# Reshaping a nanobody against a Halalkaliarchaeum oxidoreductase

The starting design was a 113-residue nanobody set against two short helices and the neighbouring strands and loops of its target, an oxidoreductase molybdopterin-binding domain-containing protein from Halalkaliarchaeum.

Target sequence: MQTNPQLVDDTAPIDEETIDGEPRESYSPAETHPEPERIRIGGHDDYSLDRASARERFEWQQVDFSTRCHSGTLIEGVWEGVPVADVLDAADPSPETTHVALIGVDGYTRCVPVLEVLDGIVGFDCVDERDDGAPRVVAPGLDSQASVMRLRAIEPLSLAPGEDPGDVEVALPE

Starting nanobody: DVQLVESGGGLVQPGGSLRLSCAASESFHRAPTTAWYRQGPGEQRELVAVILYNVGPYYADSVKGRFTISRDNAKNMVYLLMSNLRPEDTAVYYCNRTSNIPWGQGTQVTVSS

Predicted complex (target, then binder):
């Protein structure tokens, strides 16, 4: 198993009120940044997750994501990590949670329906890949662009009817 | 390792109801996160409903308002109550942990006139 030290501080909030950088057509800034030291998991019992605490607290597993989903490009490969559902549930998010914001170290953000991540993992390693963009959420129904590289935070959100996930702004607490 | 066994499938008319059961082979320290999936003929398996320990439950849009997932911790059981069934609900239904334990045999639900 490969272990890369995370260079970004713990759960420190992203300084900007708006964390929705548009991805560049030919390049992803998250791929050139160091892995974050910790991933913030939002909720009433918010906490920070790193490789060591993930192995200690949750069931570490190796999952083959080679099945194509109903649309879009899949993240394929054999990944190691811990179940997203257990990670989110441990933070005791609002019972009205509808979506999660996945936020990378460079502020790249995707907001997706919570059901799209619940049968996936927080992947820390892709077994066959040297530069896998870890950590990231990998799930059968999750589009590759929504599998945010160098994941720094997972924030549960309660969107009102009619709110557009593409317009959501997330302010991480200090 | 925990094994999950599905039961309760059958033939039902459109508009009918059916309750599926998911039995775990062993108790847990806490109730596991449990999900129901379904796979129709020639289709990929899709997530239908998830029940978490603290929050949820969550449902696919295609079943929201018609299906209810619930848990009986004393019996180590998770249920899927399906109401107002439609022909497109015809599938083999599986329960599983969202942590990728081996799939069971599933239980067939057929909605037909």
């Amino acid at each position: 198993m490969q272990t890369n030290p995370q260079l970004v501080d713990d759960t420190a909030p992203i300084d900007e009120e708006t964390i929705d950088g548009e991805p560049r057509e030919s390049y992803s800034p998250a791929e050139t940044h160091p892995e974050p030291e910790r991933i913030r998991i939002g909720g009433h019992d918010d906490y920070s997750l790193d490789r060591a605490s993930a192995r200690e607290r949750f069931e570490w597993q190796q999952v083959d994501f080679s099945t194509r989903c109903h649309s879009g490009t899949l993240i394929e490969g054999v990944w190691e990590g811990v179940p997203v559902a257990d990670v989110l549930d441990a933070a005791d998010p609002s019972p009205e949670t509808t979506h999660v914001a996945l936020i990378g170290v460079d502020g790249y953000t995707r907001c997706v329906p919570v059901l799209e991540v619940l049968d996936g993992i927080v992947g820390f390693d892709c077994v066959d890949e040297r530069d896998d963009g870890a950590p990231r959420v990998v799930a059968p129904g999750l589009d590759s662009q929504a599998s945010v590289m160098r994941l720094r935070a997972i924030e549960p959100l309660s969107l009102a009817p009619g709110e557009d996930p593409g317009d959501v702004e997330v302010a991480l607490p200090e | 390792d925990v094994q999950l066994v599905e039961s309760g499938g059958g033939l039902v008319q459109p508009g009918g109801s059916l309750r599926l059961s998911c039995a775990a082979s062993e108790s847990f320290h806490r109730a596991p996160t449990t999900a129901w999936y379904r796979q129709g003929p020639g289709e990929q398996r899709e997530l239908v409903a998830v029940i978490l320990y603290n929050v949820g439950p969550y449902y696919a849009d295609s079943v929201k308002g018609r299906f209810t997932i619930s848990r009986d911790n004393a019996k180590n059981m998770v249920y899927l109550l399906m109401s107002n069934l439609r022909p497109e609900d015809t599938a083999v239904y599986y329960c599983n942990r969202t942590s990728n334990i081996p799939w069971g045999q599933g239980t067939q639900v057929t909605v037909s006139s």

Residues are numbered sequentially along each chain, without an antibody numbering scheme. Every structure here was predicted, and every verdict on binding was computed from those models rather than measured.

The site mixed acidic and hydrophobic residues. In the binder's CDR1, R30 formed a salt bridge with target D89 and T33 hydrogen-bonded to target D86. In CDR2, V50, L52 and Y58 covered target A85, V114 and L118, while the backbone of residues 53 to 55 bonded to target D89. In CDR3, R97 paired with target E59. Framework residues Y37 and L47 rested against target D119.

Each round made swaps in the template, the best design up to that point.

## Round 1: L52W/V55K/T98Q

Combining L52W/V55K in CDR2 with T98Q in CDR3 put the design far behind in the prediction. Binder L52 and T98 had both touched target A85, and V55 had lain against target D92 and P93. The variant could not be placed reliably. Three larger side chains may have crowded the interface, but none could be blamed individually.

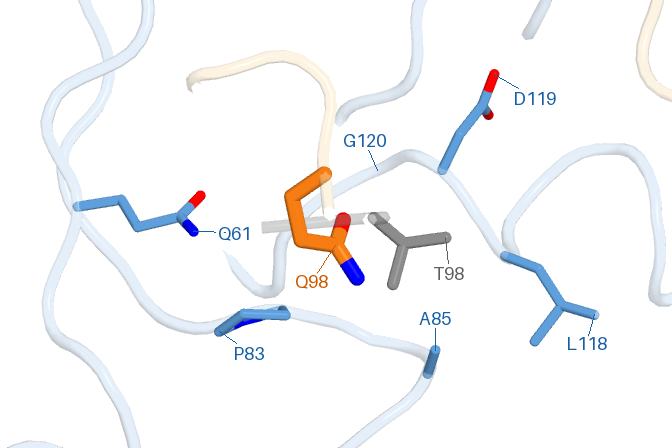
T98Q, with the old side chain in gray, the new one in orange, and target residues including A85, L118 and D119 in blue. Here and below, any dashes link polar atoms that lie close in one sampled model; some don't hold up in repeat predictions, and the text doesn't count them.

## Round 2: L52F

On its own, L52F came out far behind the template. The phenylalanine kept leucine's contacts with target A85 and D89 and added L118. Elsewhere, binder N100 reached target Q61 and binder L47 lost target D119. These modest shifts did not explain so large a drop.

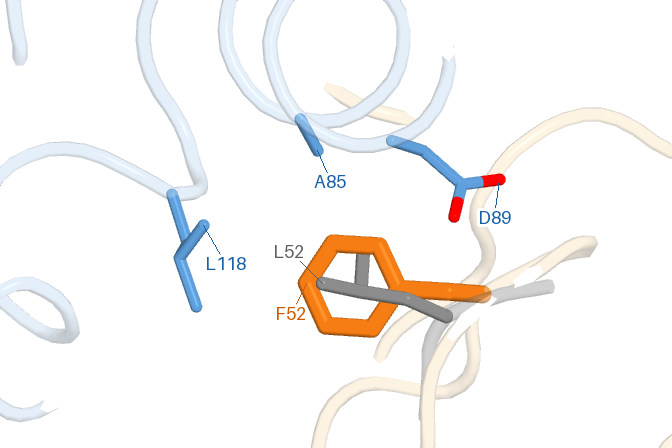
L52F beside target A85, D89 and L118.

## Round 3: N100E

The CDR3 swap N100E fell behind in the prediction. Asparagine had rested on target V63, whereas glutamate only grazed target E59 and Q61. A negative charge was probably unwelcome so near the acidic E59.

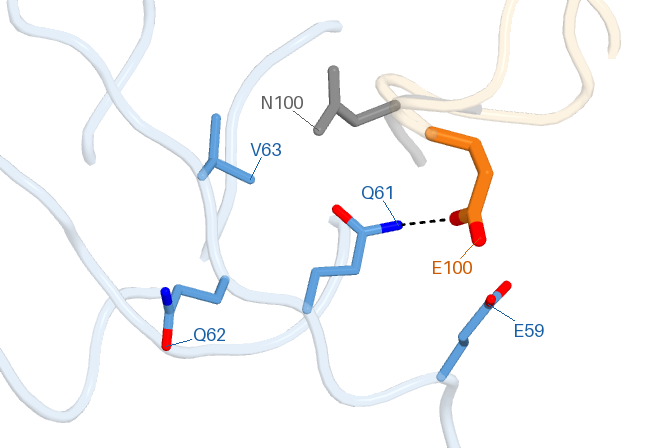
N100E near target E59, Q61 and V63.

## Round 4: R30F/L52I/Y53F/Y58H

With R30F/L52I/Y53F/Y58H, spanning CDR1 and CDR2, the design finished far behind and had no dependable pose. Phenylalanine could not reproduce the salt bridge from binder R30 to target D89, and histidine was a more polar replacement for the ring covering target V114 and L118. Either might have mattered, though the four swaps were not separated.

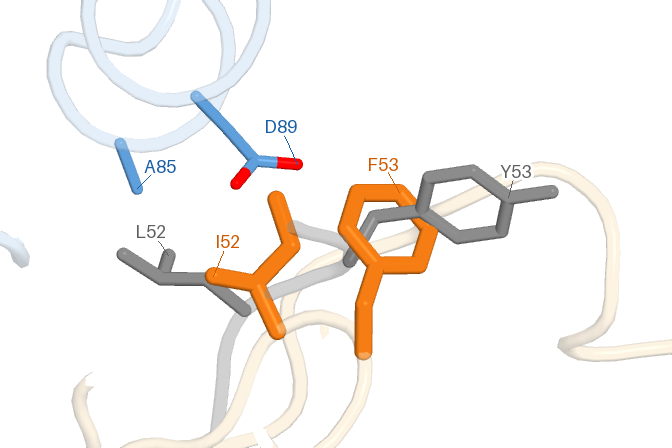
L52I and Y53F near target A85 and D89, with the variant overlaid on the template's pose.

## Round 5: N100R

N100R came out ahead in the prediction. In place of asparagine's contact with target V63, arginine formed salt bridges with target E59 and D86 and lay against Q61. Binder Y37 gained a hydrogen bond to target D119, Y58 gained one to the backbone of target T97, and V55 reached target P95, although L47 lost target D119.

Since glutamate here had fallen behind, the likely lesson was that this acidic patch favored a long, positively charged side chain. The R100 design became the template.

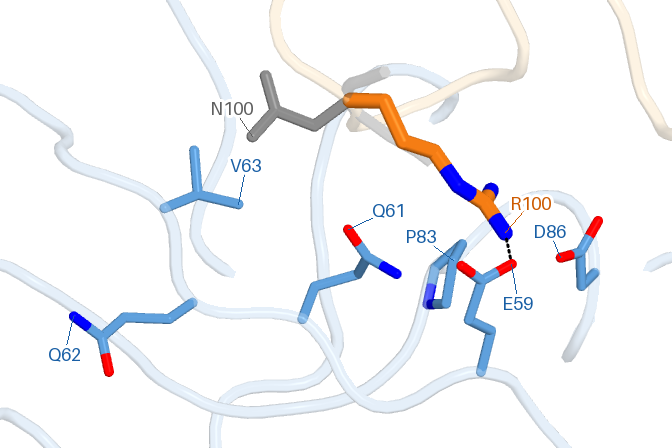
N100R among target E59, Q61, V63 and D86.

## Round 6: L52F

Repeated on the new template, L52F again landed far behind. Leucine and phenylalanine both touched target A85, D89 and L118, and the only loss was between binder V55 and target P95. The ring may have sat awkwardly in CDR2 as it then stood, but the contacts gave little explanation.

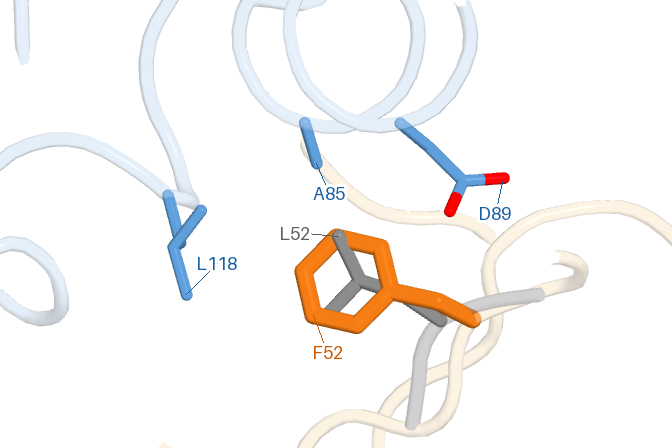
L52F in the R100 design, with target A85, D89 and L118.

## Round 7: S99Q

The prediction placed S99Q, in CDR3, behind the template. Serine had touched target P83 and hydrogen-bonded with D119 and G120. Glutamine bonded to target D119 and reached V63 but gave up P83 and G120, while binder R100 shifted its packing from target Q61 to E59. The longer polar side chain apparently fitted this spot less well.

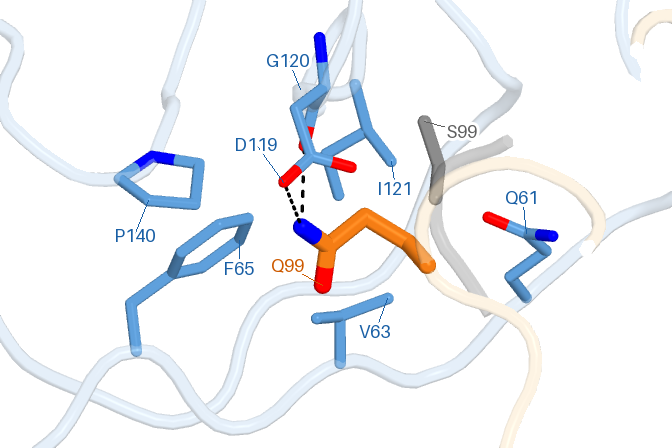
S99Q with target V63, D119, G120 and I121.

## Round 8: L52Y/Y59I/S99N

The triple swap L52Y/Y59I/S99N came out far behind, with no trustworthy placement on the target. Binder Y59 had only brushed target L115, whereas L52 and S99 had been well engaged. That made those two the likelier sources of trouble, without establishing either.

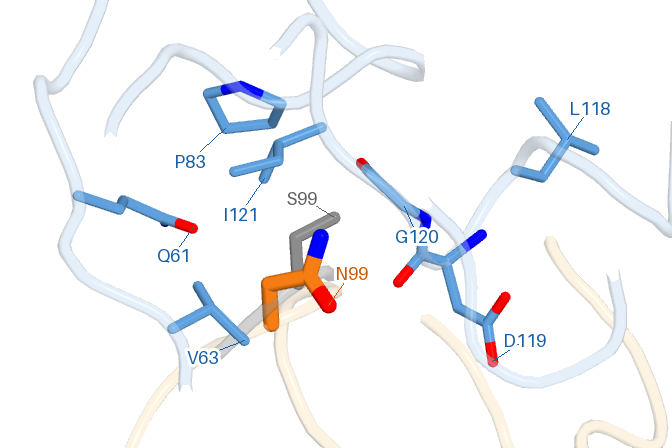
S99N near target P83, D119 and G120.

## Round 9: L52F/G56I/Y58F/T98P

L52F/G56I/Y58F/T98P moved the design ahead in the prediction. In CDR2, F52 now reached target L88 and P93 as well as A85, D89 and L118. Binder I56 settled against target P93 and P95, where glycine had made no lasting contact. Binder F58 lost tyrosine's hydrogen bond but covered target T97, V114 and L118, and P98 in CDR3 stayed on target A85.

The polar contacts also rearranged. Binder N54 moved from target D89 to D92, T33 added a bond to target D89, and R30 bonded to the backbone of target E56.

L52F alone had twice fallen far behind, so its effect seemed to depend on its companions, perhaps because together they formed a broader hydrophobic face. No single swap could take the credit, and all four entered the template.

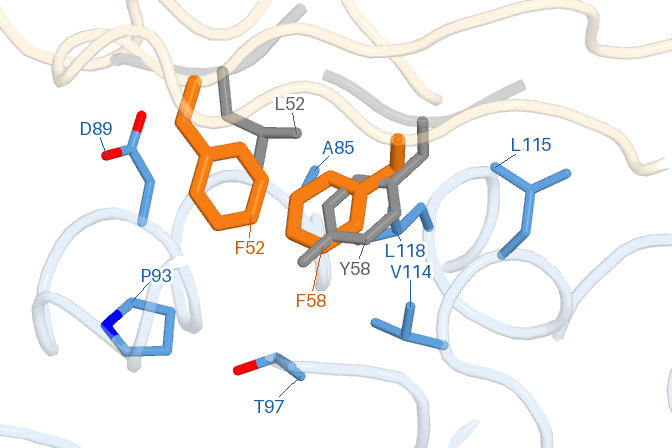
L52F and Y58F with target A85, D89, P93, T97, V114 and L118.

## Round 10: A31H

A31H, in CDR1, came out about level with the template. Alanine had skimmed target D86, and histidine made similarly faint contact with D86 and D89. The position seemed too peripheral to matter much, and A31 was retained.

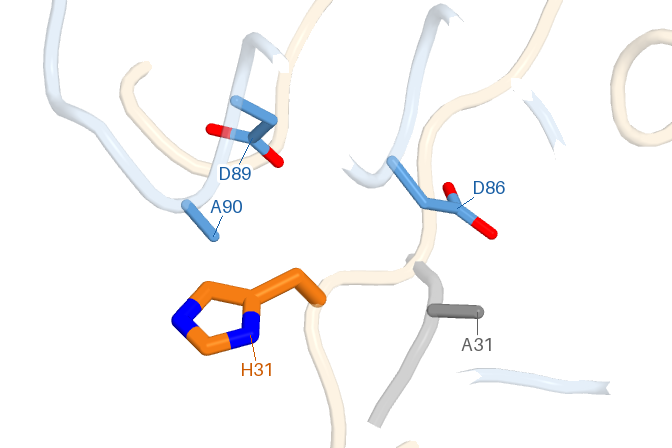
A31H near target D86, D89 and A90.

## Round 11: A31H/F52Y/Y53S/S99Q

The prediction put A31H/F52Y/Y53S/S99Q far behind. Binder Y52 left target A85 and D89 and picked up T97 and V114. Binder S53 bonded to the backbone of target P93 and S94, replacing the earlier bond to D89. Binder Q99 lay around target P83 and D119, while H31 had no steady partner.

Binder T33 also lost its bond to target D86, and L47 lost target L115. Such widespread changes suggested that the whole nanobody had shifted.

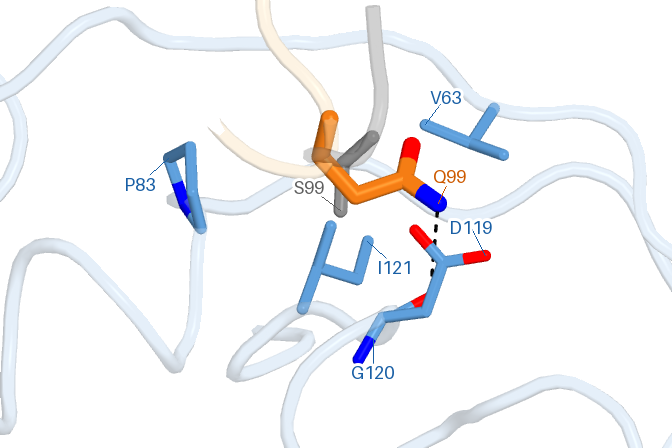
S99Q beside target P83, D119, G120 and I121.

## Round 12: T33I/F58Y/Y59N

T33I/F58Y/Y59N trailed the template by a wide margin and yielded no reliable complex. Isoleucine could not make the side-chain hydrogen bonds that binder T33 had offered target D86 and D89, and tyrosine returned a hydroxyl to the ring beside target T97. Added bulk may have strained the fit, but the cause remained unresolved.

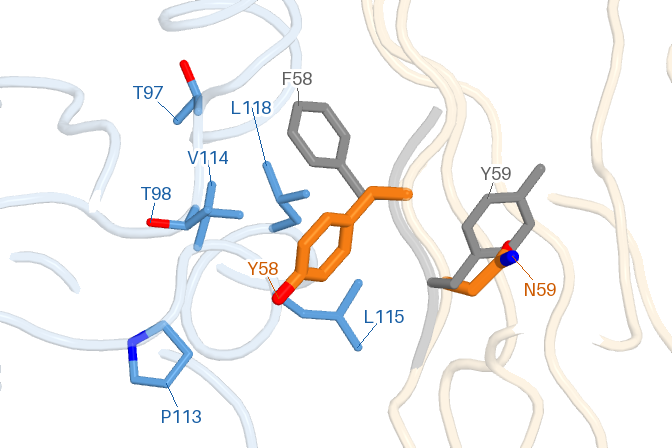
F58Y and Y59N near target T97, V114 and L115, with the variant overlaid on the template's pose.

## Round 13: N54D

The single CDR2 swap N54D left the design far behind in the prediction. Asparagine had hydrogen-bonded to target D92, and with aspartate no convincing pose emerged. The two side chains are almost the same size, but aspartate is negatively charged and lacks a hydrogen-bond donor. Repulsion from target D92 and nearby D89 was a plausible cause.

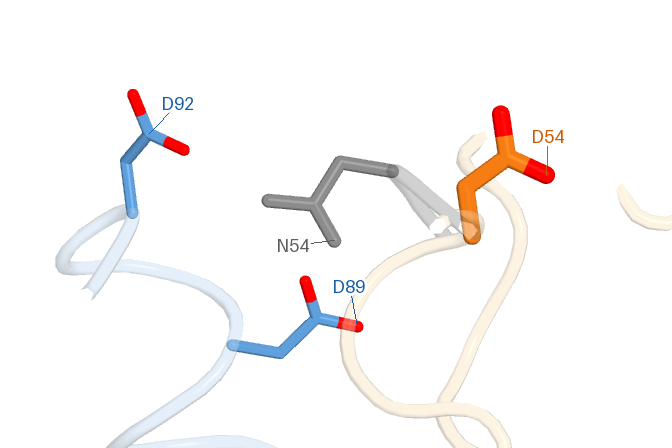
N54D near target D89 and D92, superimposed on the template's pose.

## Round 14: V50S

V50S, also in CDR2, came out far behind. Valine had pressed against target L118, and the serine variant could not be positioned with confidence. A smaller, polar side chain probably left that hydrophobic surface poorly covered.

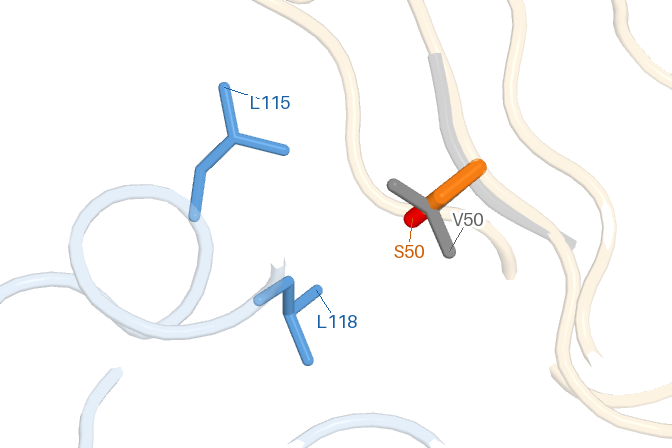
V50S beside target L115 and L118, shown in the template's pose.

## Round 15: T33V/P57T/S99V

With T33V/P57T/S99V, one swap in each CDR, the design came out ahead in the prediction. Binder V33 gave up threonine's hydrogen bonds and rested on target A85 and D89. Binder V99 likewise traded hydrogen bonds for packing, against target Q61, P83, G120 and I121. Position 57 had no steady contact before or after.

Binder R30 left target E56 and regained its salt bridge with D89, while F52 lost target A85 and R100 lost target Q61. Compact nonpolar side chains appeared to suit positions 33 and 99, although neither valine was tested alone. All three swaps were carried forward.

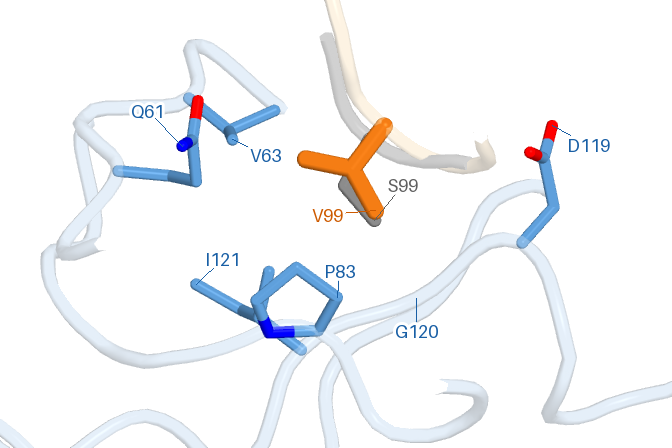
S99V among target Q61, P83, G120 and I121.

## Round 16: R30V/V33N/R97Y/V99M

R30V/V33N/R97Y/V99M dropped far behind the template. Binder R30 and R97 had formed salt bridges with target D89 and E59 respectively, and neither replacement held any steady contact. Binder N33 hydrogen-bonded to target A85 and D86, and M99 spread to target V63 and D119. Those gains probably could not offset the loss of two charge pairs, though the swaps were only judged together.

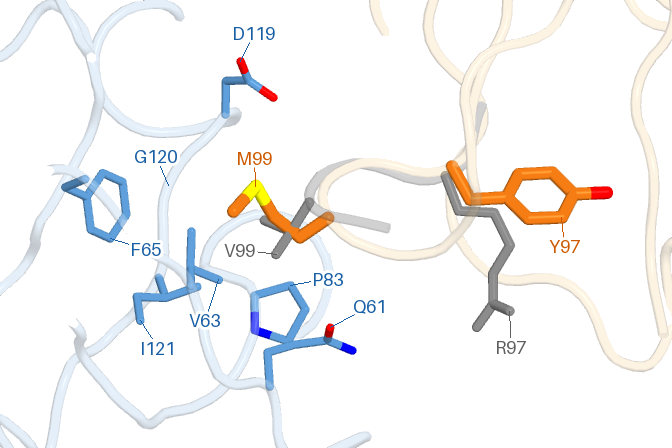
V99M and R97Y with target Q61, V63, P83, D119 and I121.

## Round 17: F52V/I56F/Y59N/V99P

The design carrying F52V/I56F/Y59N/V99P was far behind in the prediction and had no credible pose. Binder F52 and I56 had shared target P93, and the swaps shrank one while enlarging the other. Proline also constrained the CDR3 backbone where V99 had met target P83. Any of these could have disturbed the fit.

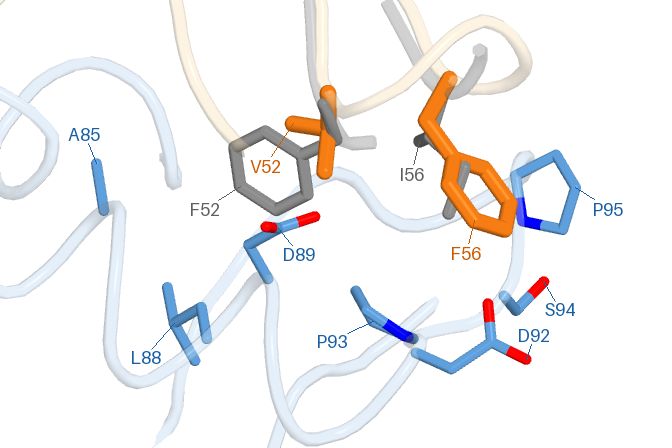
I56F and F52V near target L88, D89, P93 and P95, overlaid on the template's pose.

## The design with T33V/L52F/G56I/P57T/Y58F/T98P/S99V/N100R

The template from round 15 was the best overall, combining the swaps of rounds 5, 9 and 15. It came out far ahead of the starting design in the prediction, and its interface was modelled with confidence.

Final nanobody: DVQLVESGGGLVQPGGSLRLSCAASESFHRAPVTAWYRQGPGEQRELVAVIFYNVITFYADSVKGRFTISRDNAKNMVYLLMSNLRPEDTAVYYCNRPVRIPWGQGTQVTVSS

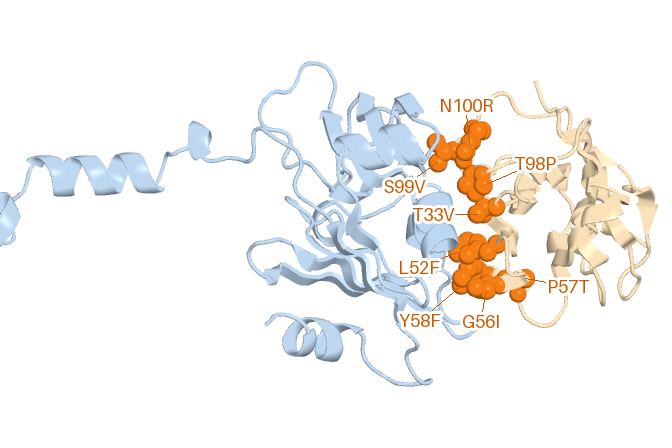
The whole final complex, with the target in pale blue, the binder in pale orange and the side chains that differ from the start as orange spheres.

## What this target wants from a binder

The predictions favored a hydrophobic centre bordered by partners for the target's acids. At the centre, binder V50, F52, I56 and F58 covered target L88, P93, P95, V114 and L118, with framework L47 on target L115. Phenylalanine at 52 was favored only when introduced with I56, F58 and P98. Compact nonpolar residues extended the packing, with binder V33 and P98 on target A85 and V99 against target P83 and I121, although each arrived as part of a group.

Around that centre, the predictions favored arginines at binder positions 30, 97 and 100, facing target D89, E59 and D86. The evidence was clearest for R100. Neutral hydrogen bonds completed the interface, from binder N54 to target D92, from Y37 to target D119, and from the backbone of Y53 to target D89.

The clearest things to avoid were acidic residues at binder positions 54 and 100, serine at 50, glutamine at 99, and L52F without its companions. Combinations that removed an interface arginine, or placed tyrosine or tryptophan at 52, also came out far behind in the prediction.